Our target was a bacterial DUF559 domain-containing protein.

Target sequence: MKPLARQMRREPTAAENRLWQRLKNKQILGYKFRRQHAIDRFIVDFICNQAQLVIEVDGEIHDYTQQQDGIRQEFLESLGLRVIRFRNEEVLEHIDGVVEEIVRYLEQNPTP

Starting nanobody, numbered sequentially along the chain: EVQLVESGGGLVQAGGSLRLSCVASGITLRNHITAWYRQPPGNERDWVATIFDDRPNYADSVKGRFTVSRDNAKNTLYLQMNSLEPEDTATYYCWDLNDDIWGQGTLVTVSS

The structures and binding effects that follow may be plausible, but all were computed and none measured.

## Candidate 1: W95F/N98R

We began in the binder's CDR3 with W95F/N98R, which probably left it binding far less tightly than the baseline, our starting design. Trp95 had rested against the target's Ile39, and Asn98 had hydrogen-bonded to the target's Gln52. Phenylalanine offers less surface, and arginine is long and charged. Either could have been the trouble, but no reliable pose emerged to tell us.

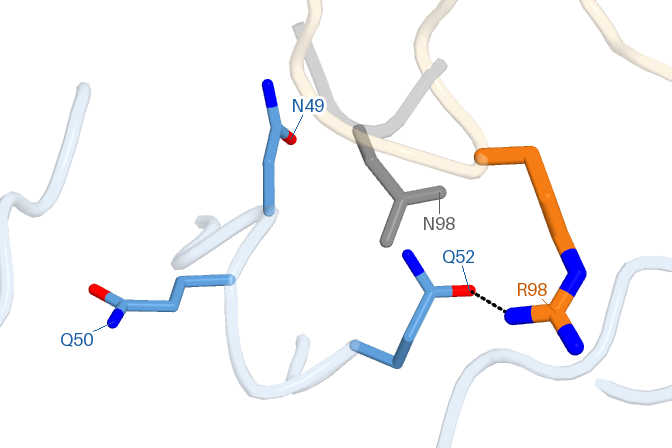
N98R near the target's Asn49, Gln50 and Gln52, with the old side chain gray, the new one orange and target residues blue. These views use one predicted model apiece and draw its polar contacts as dashes; the text goes by what most predictions agree on, which may be fewer bonds.

## Candidate 2: N57I

N57I, in CDR2, likely disfavored complex formation, and strongly. The binder's Asn57 had leaned on the target's Ser78 and hydrogen-bonded to its backbone. With isoleucine, the binder could not be placed with confidence. Perhaps a branched, greasy side chain was a poor neighbor for this polar spot.

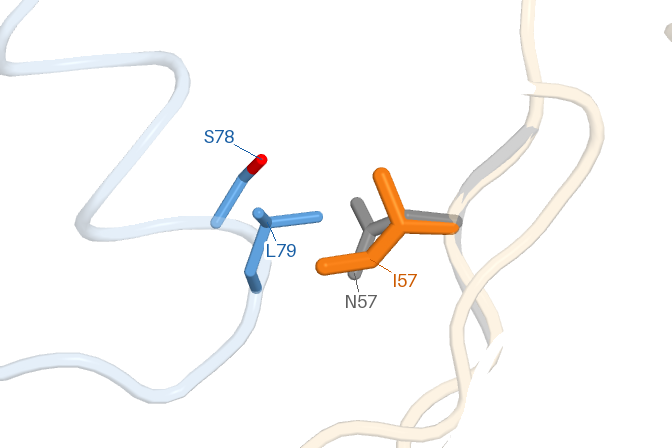
N57I laid onto the earlier pose, beside the target's Ser78 and Leu79.

## Candidate 3: T50D

Grafting T50D onto the baseline greatly loosened its predicted grip. Thr50, in CDR2, had sat against the target's Leu79. Think about what aspartate would face there: it would give up water for a leucine that cannot satisfy its charge. That may be why no convincing complex appeared.

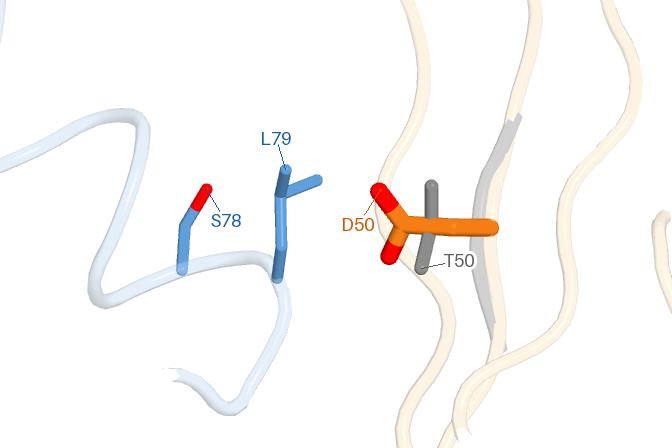
T50D laid onto the earlier pose, near the target's Ser78 and Leu79.

## Candidate 4: N57K/N98T

Against the target, the N57K/N98T variant was predicted to perform far worse than the baseline. These binder asparagines had hydrogen-bonded to the target's Ser78 backbone and Gln52, respectively. Lysine adds length and charge, while threonine has less reach. With the pose uncertain, we could not divide the blame.

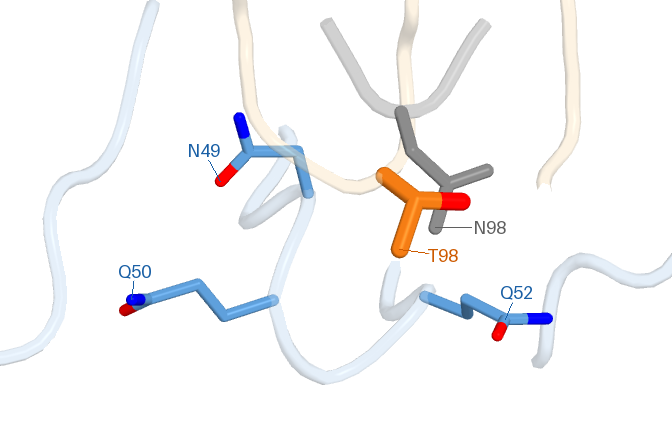
N98T beside the target's Asn49, Gln50 and Gln52.

## Candidate 5: I33V/N57D

I33V/N57D probably left the binder holding on much more weakly, with no dependable pose. Ile33, in CDR1, had nestled among the target's Gln52, Leu79, Gly80 and Leu81, and valine would fill less of that space. Aspartate at binder position 57, meanwhile, cannot donate a hydrogen bond to the target's Ser78 backbone. Either swap might have mattered.

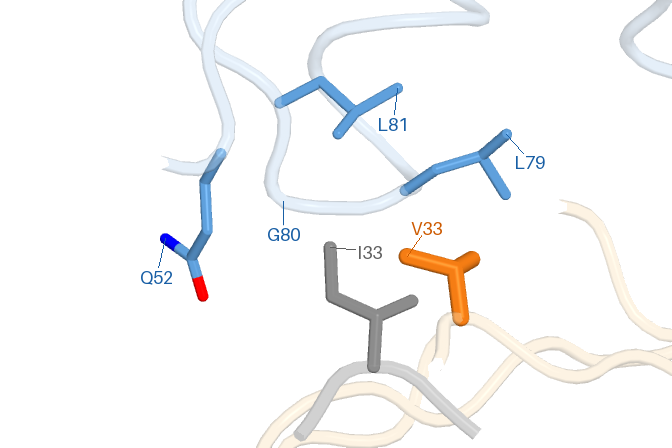
I33V among the target's Gln52, Leu79, Gly80 and Leu81.

## Candidate 6: N98H/D100N

Back in CDR3, N98H/D100N likely worked heavily against complex formation. A rigid ring replaced the amide that had bonded to the target's Gln52. The binder's Asp100, which had only grazed the target's Arg34, His37 and Asn49, lost a charge that may have suited that arginine. The new arrangement remained unresolved.

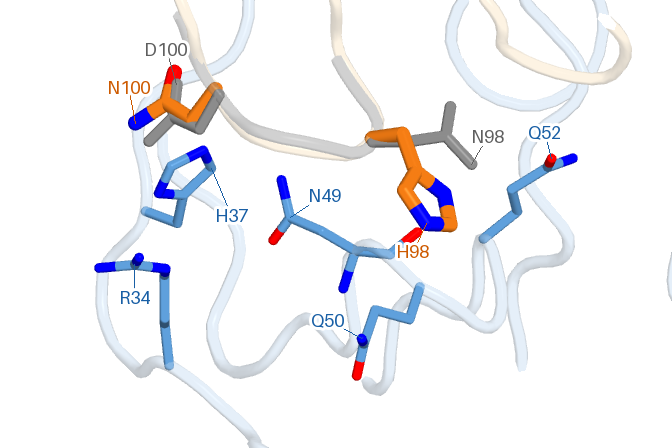
N98H/D100N laid onto the earlier pose, near the target's Arg34, His37, Asn49, Gln50 and Gln52.

## Candidate 7: F52L/D53K

Adding F52L/D53K to the baseline sharply weakened its modelled hold. In CDR2, Phe52 had lain against the target's Gln52, Gly80 and Thr111, while Asp53 just brushed the target's Pro112. We had lost a flat ring and reversed a charge at once, and there was no trustworthy structure to separate the effects.

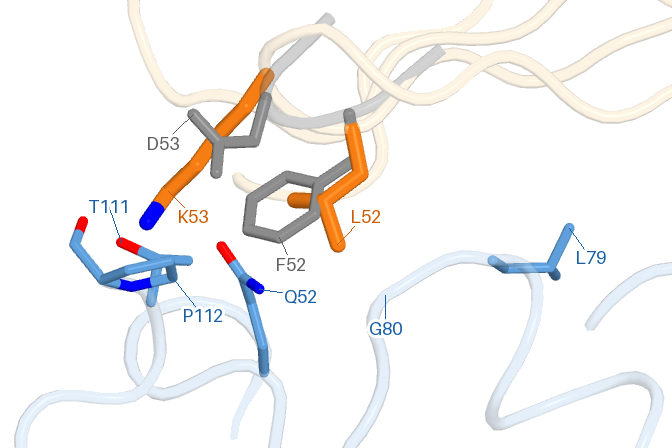
F52L/D53K laid onto the earlier pose, with the target's Gln52, Gly80, Thr111 and Pro112.

## Candidate 8: D53S/L97M

The D53S/L97M variant fared far worse than the baseline in the predictions, and its placement was unclear. The binder's Asp53 had been marginal, but its Leu97 had touched the target's Leu81 and made a backbone hydrogen bond to Asn49. Flexible methionine might fit there less snugly, although we could not rule out the serine.

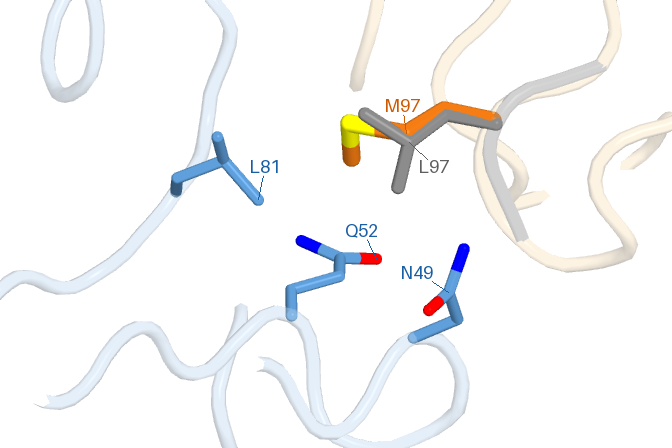
L97M laid onto the earlier pose, near the target's Asn49, Gln52 and Leu81.

## Candidate 9: T50A/D100H

Probably, T50A/D100H left the binder binding much less tightly. Alanine trimmed the side chain that had met the target's Leu79, and histidine removed a negative charge near the target's Arg34. Both are plausible costs, but without a credible pose they remained guesses.

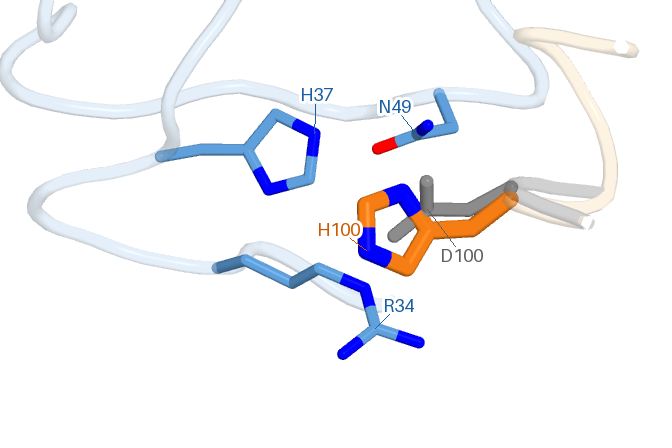
D100H laid onto the earlier pose, near the target's Arg34, His37 and Asn49.

## Candidate 10: F52R/N98R

F52R/N98R likely made the complex far less favorable, and no binding mode stood out. Notice that the binder's Phe52 and Asn98 had both contacted the target's Gln52. Putting long, positive side chains so close together may have caused crowding or repulsion, though either might have been disruptive alone.

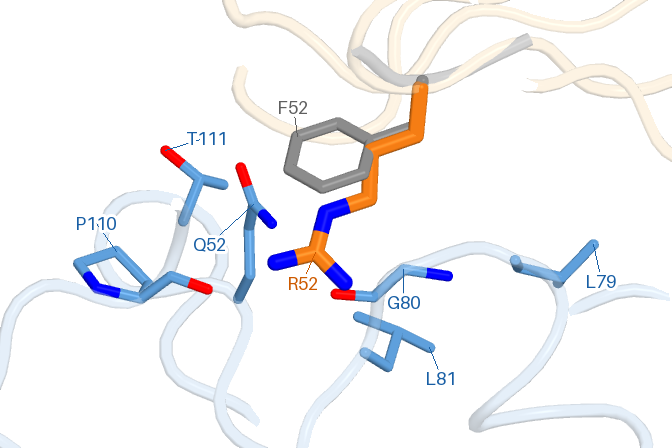
F52R laid onto the earlier pose, near the target's Gln52, Leu79, Gly80 and Thr111.

## Candidate 11: F52L/D100Y

Grafting F52L/D100Y onto the baseline was predicted to loosen its grip severely. Leucine again replaced the ring beside the target's Gly80, while bulky tyrosine replaced the aspartate near its Arg34. The binder found no settled position. A second loss involving F52L raised suspicion, but the swap had company both times.

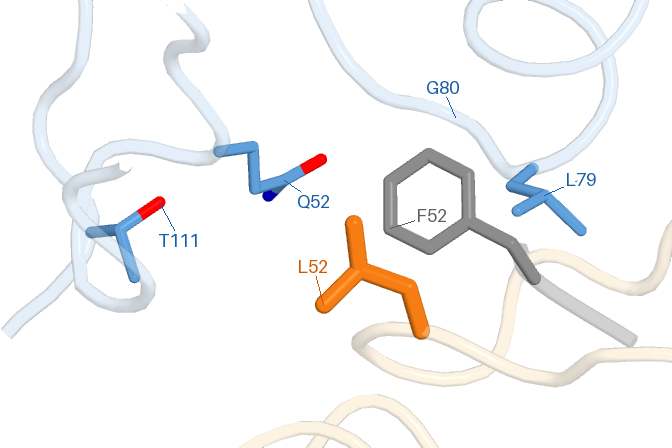
F52L beside the target's Gln52, Leu79, Gly80 and Thr111.

## Candidate 12: F52R

The F52R variant was computed to perform far worse than the baseline, with no firm pose. So this swap was enough by itself. Glycine has no side chain, and the target's Gly80 therefore exposes backbone on which a ring can lie. The binder's phenylalanine presumably suited that surface better than a flexible, charged arginine.

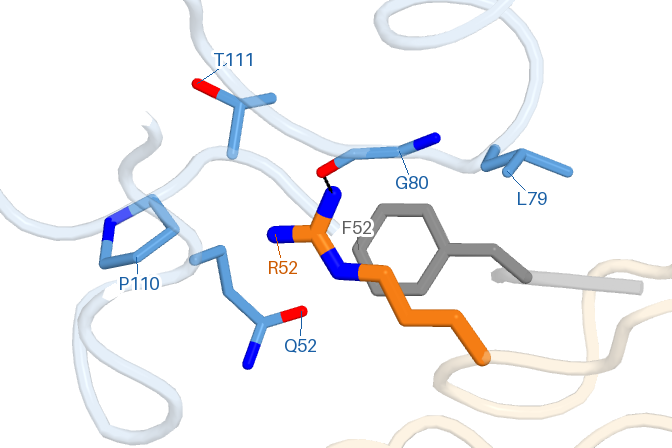
F52R near the target's Gln52, Gly80, Pro110 and Thr111.

## Candidate 13: I33T

I33T probably left the binder binding far more tightly, and it became our baseline. Isoleucine had offered only packing, against the target's Gln52, Leu79, Gly80 and Leu81. Threonine kept the Leu79 contact and hydrogen-bonded to both Gln52 and the Leu79 backbone. Its hydroxyl, which isoleucine and valine lack, seems to have satisfied polar groups in an otherwise greasy patch.

Elsewhere, the binder's Leu97 gained contact with the target's Leu79, while Asn57 lost its bond to the Ser78 backbone. That particular bond was apparently dispensable here.

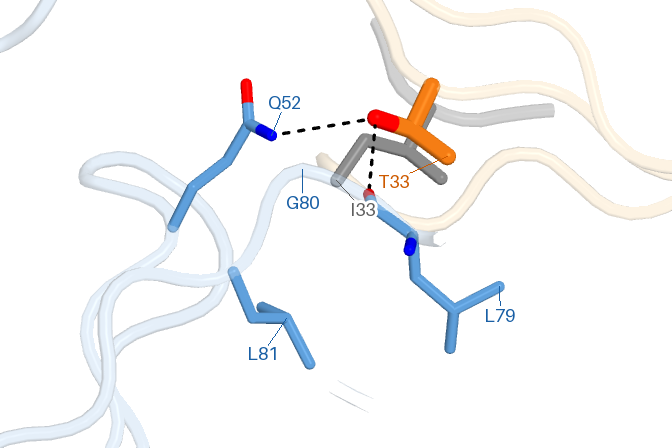
I33T among the target's Gln52, Leu79, Gly80 and Leu81.

## Candidate 14: N31Y/D100Q

N31Y/D100Q likely disfavored the complex by a wide margin against the new baseline, where the binder's Asp100 formed a salt bridge with the target's Arg34. Neutral glutamine could not preserve that pairing. In CDR1, Asn31 had only skimmed the target's Gln52, but tyrosine may have been too large there. The modelling gave no clear pose to check.

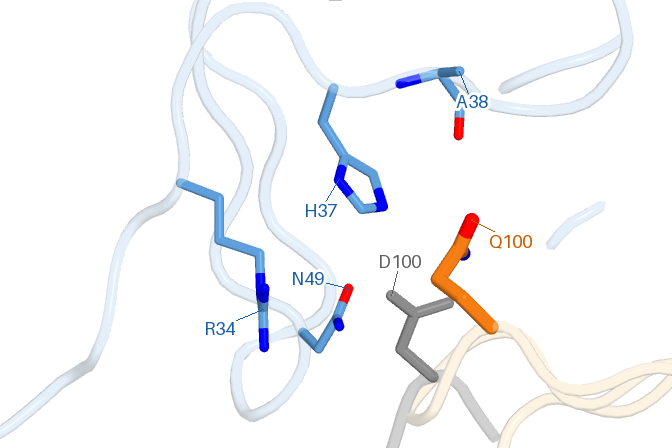
D100Q near the target's Arg34, His37, Ala38 and Asn49.

## Candidate 15: F52H/N98H

Building F52H/N98H into the baseline greatly reduced its expected hold and left its orientation in doubt. The binder's Phe52 had covered the target's Gly80, and Asn98 had both touched and hydrogen-bonded to the target's Gln52. Histidine is smaller and more polar than phenylalanine, yet bulkier than asparagine, so it may have matched neither role.

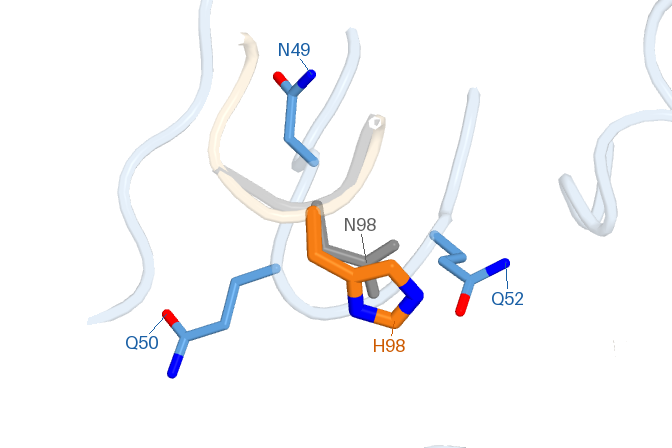
N98H laid onto the earlier pose, beside the target's Asn49, Gln50 and Gln52.

## Candidate 16: N57Q/N98K

The N57Q/N98K variant did far worse than the baseline in the calculations, yielding no believable complex. The binder's Asn57 had by now only a faint contact with the target's Ser78, so the contacts said little about that swap. Lysine at binder position 98 can donate hydrogen bonds but cannot accept them, which perhaps suited the target's Gln52 poorly.

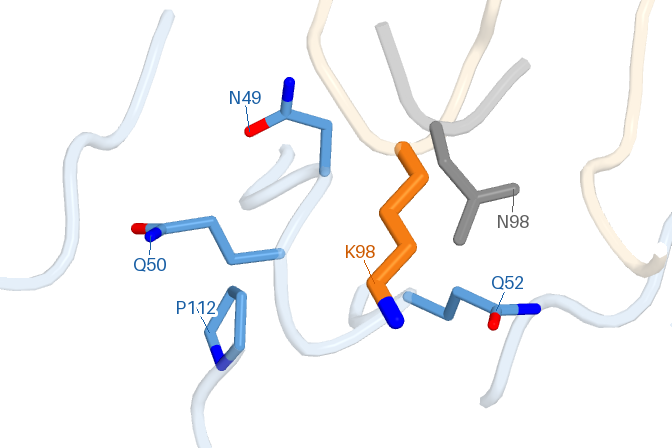
N98K near the target's Asn49, Gln50, Gln52 and Pro112.

## Candidate 17: L97I

L97I probably left the binder attached far less tightly, with no well-defined pose. Leu97 had fitted against the target's Leu79 and Leu81 while its backbone bonded to Asn49. Isoleucine has the same atoms but branches nearer the backbone, which may have disturbed the packing or the loop. Being hydrophobic was apparently not enough.

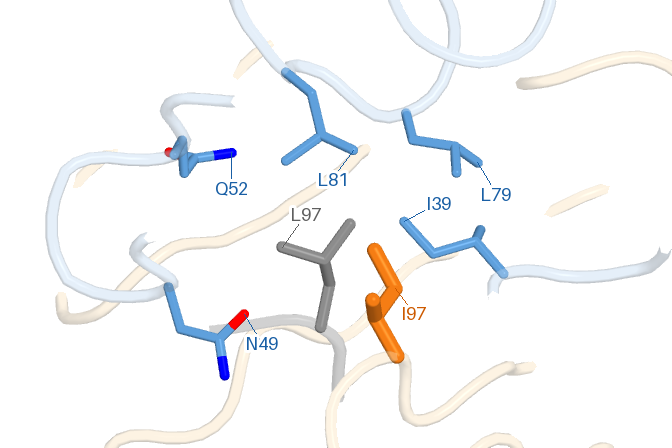
L97I among the target's Ile39, Asn49, Gln52, Leu79 and Leu81.

## Candidate 18: D53A/N98Q

D53A/N98Q likely favored complex formation, and was carried forward. The binder's Asp53 had lacked a steady partner, whereas alanine settled against the target's Pro112. Gln98 kept asparagine's packing and hydrogen bond with the target's Gln52, and also lay against Gln50, bonding to it through backbone. The binder's Phe52 and Trp95 gained contact with the target's Leu79, and Leu97 with Asn49.

A small nonpolar group plausibly suited the proline, and glutamine kept the amide while extending its reach. Neither swap was tried alone, so the credit belonged to the pair.

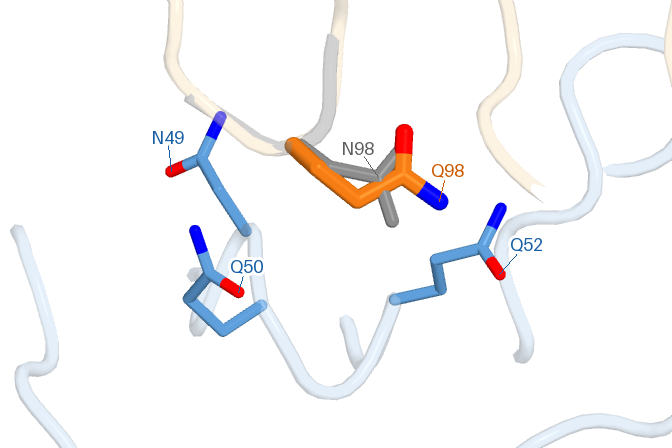
N98Q beside the target's Asn49, Gln50 and Gln52.

## The design and its lessons

The best design overall carried I33T/D53A/N98Q. It was predicted to bind far better than the start, with a confidently modelled interface.

Final sequence: EVQLVESGGGLVQAGGSLRLSCVASGITLRNHTTAWYRQPPGNERDWVATIFADRPNYADSVKGRFTVSRDNAKNTLYLQMNSLEPEDTATYYCWDLQDDIWGQGTLVTVSS

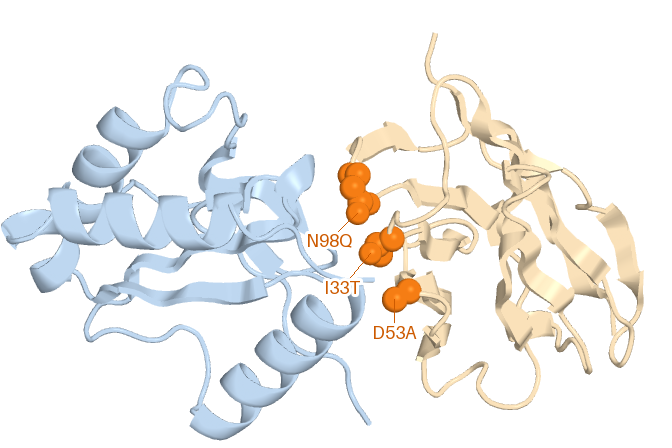
The whole final complex, with the target pale blue, the binder pale orange and the side chains that differ from the start as orange spheres.

So what did this target want? The predictions favored a closely fitted hydrophobic center around its Leu79. The binder's Thr50, Phe52, Trp95 and Leu97 all met that residue, with Phe52 extending to Gly80, Trp95 to Ile39 and Leu97 to Leu81. Framework Trp47 rested on the target's Phe75. The clearest gain came from a small hydroxyl-bearing side chain at binder position 33, bonding to the target's Gln52 and Leu79 backbone.

Around that center, they favored a neutral amide at binder position 98 for the target's Gln50 and Gln52, together with alanine at 53 for Pro112. The binder's Asn57, Asp99 and Asp100 hydrogen-bonded to the target's Ser78, Gln50 and His37, respectively. From the framework, Tyr37 bonded to the target's Asp40 and Glu44 paired with its Arg6, though neither was varied.

As for what to avoid, single swaps argued against aspartate at binder position 50, arginine at 52, and isoleucine at 57 or 97. Positive charge at 98 and any replacement of Asp100 also fared badly, but only in combinations. The predictions favored preserving the center's shape and placing neutral hydrogen-bonding groups where the target had partners for them.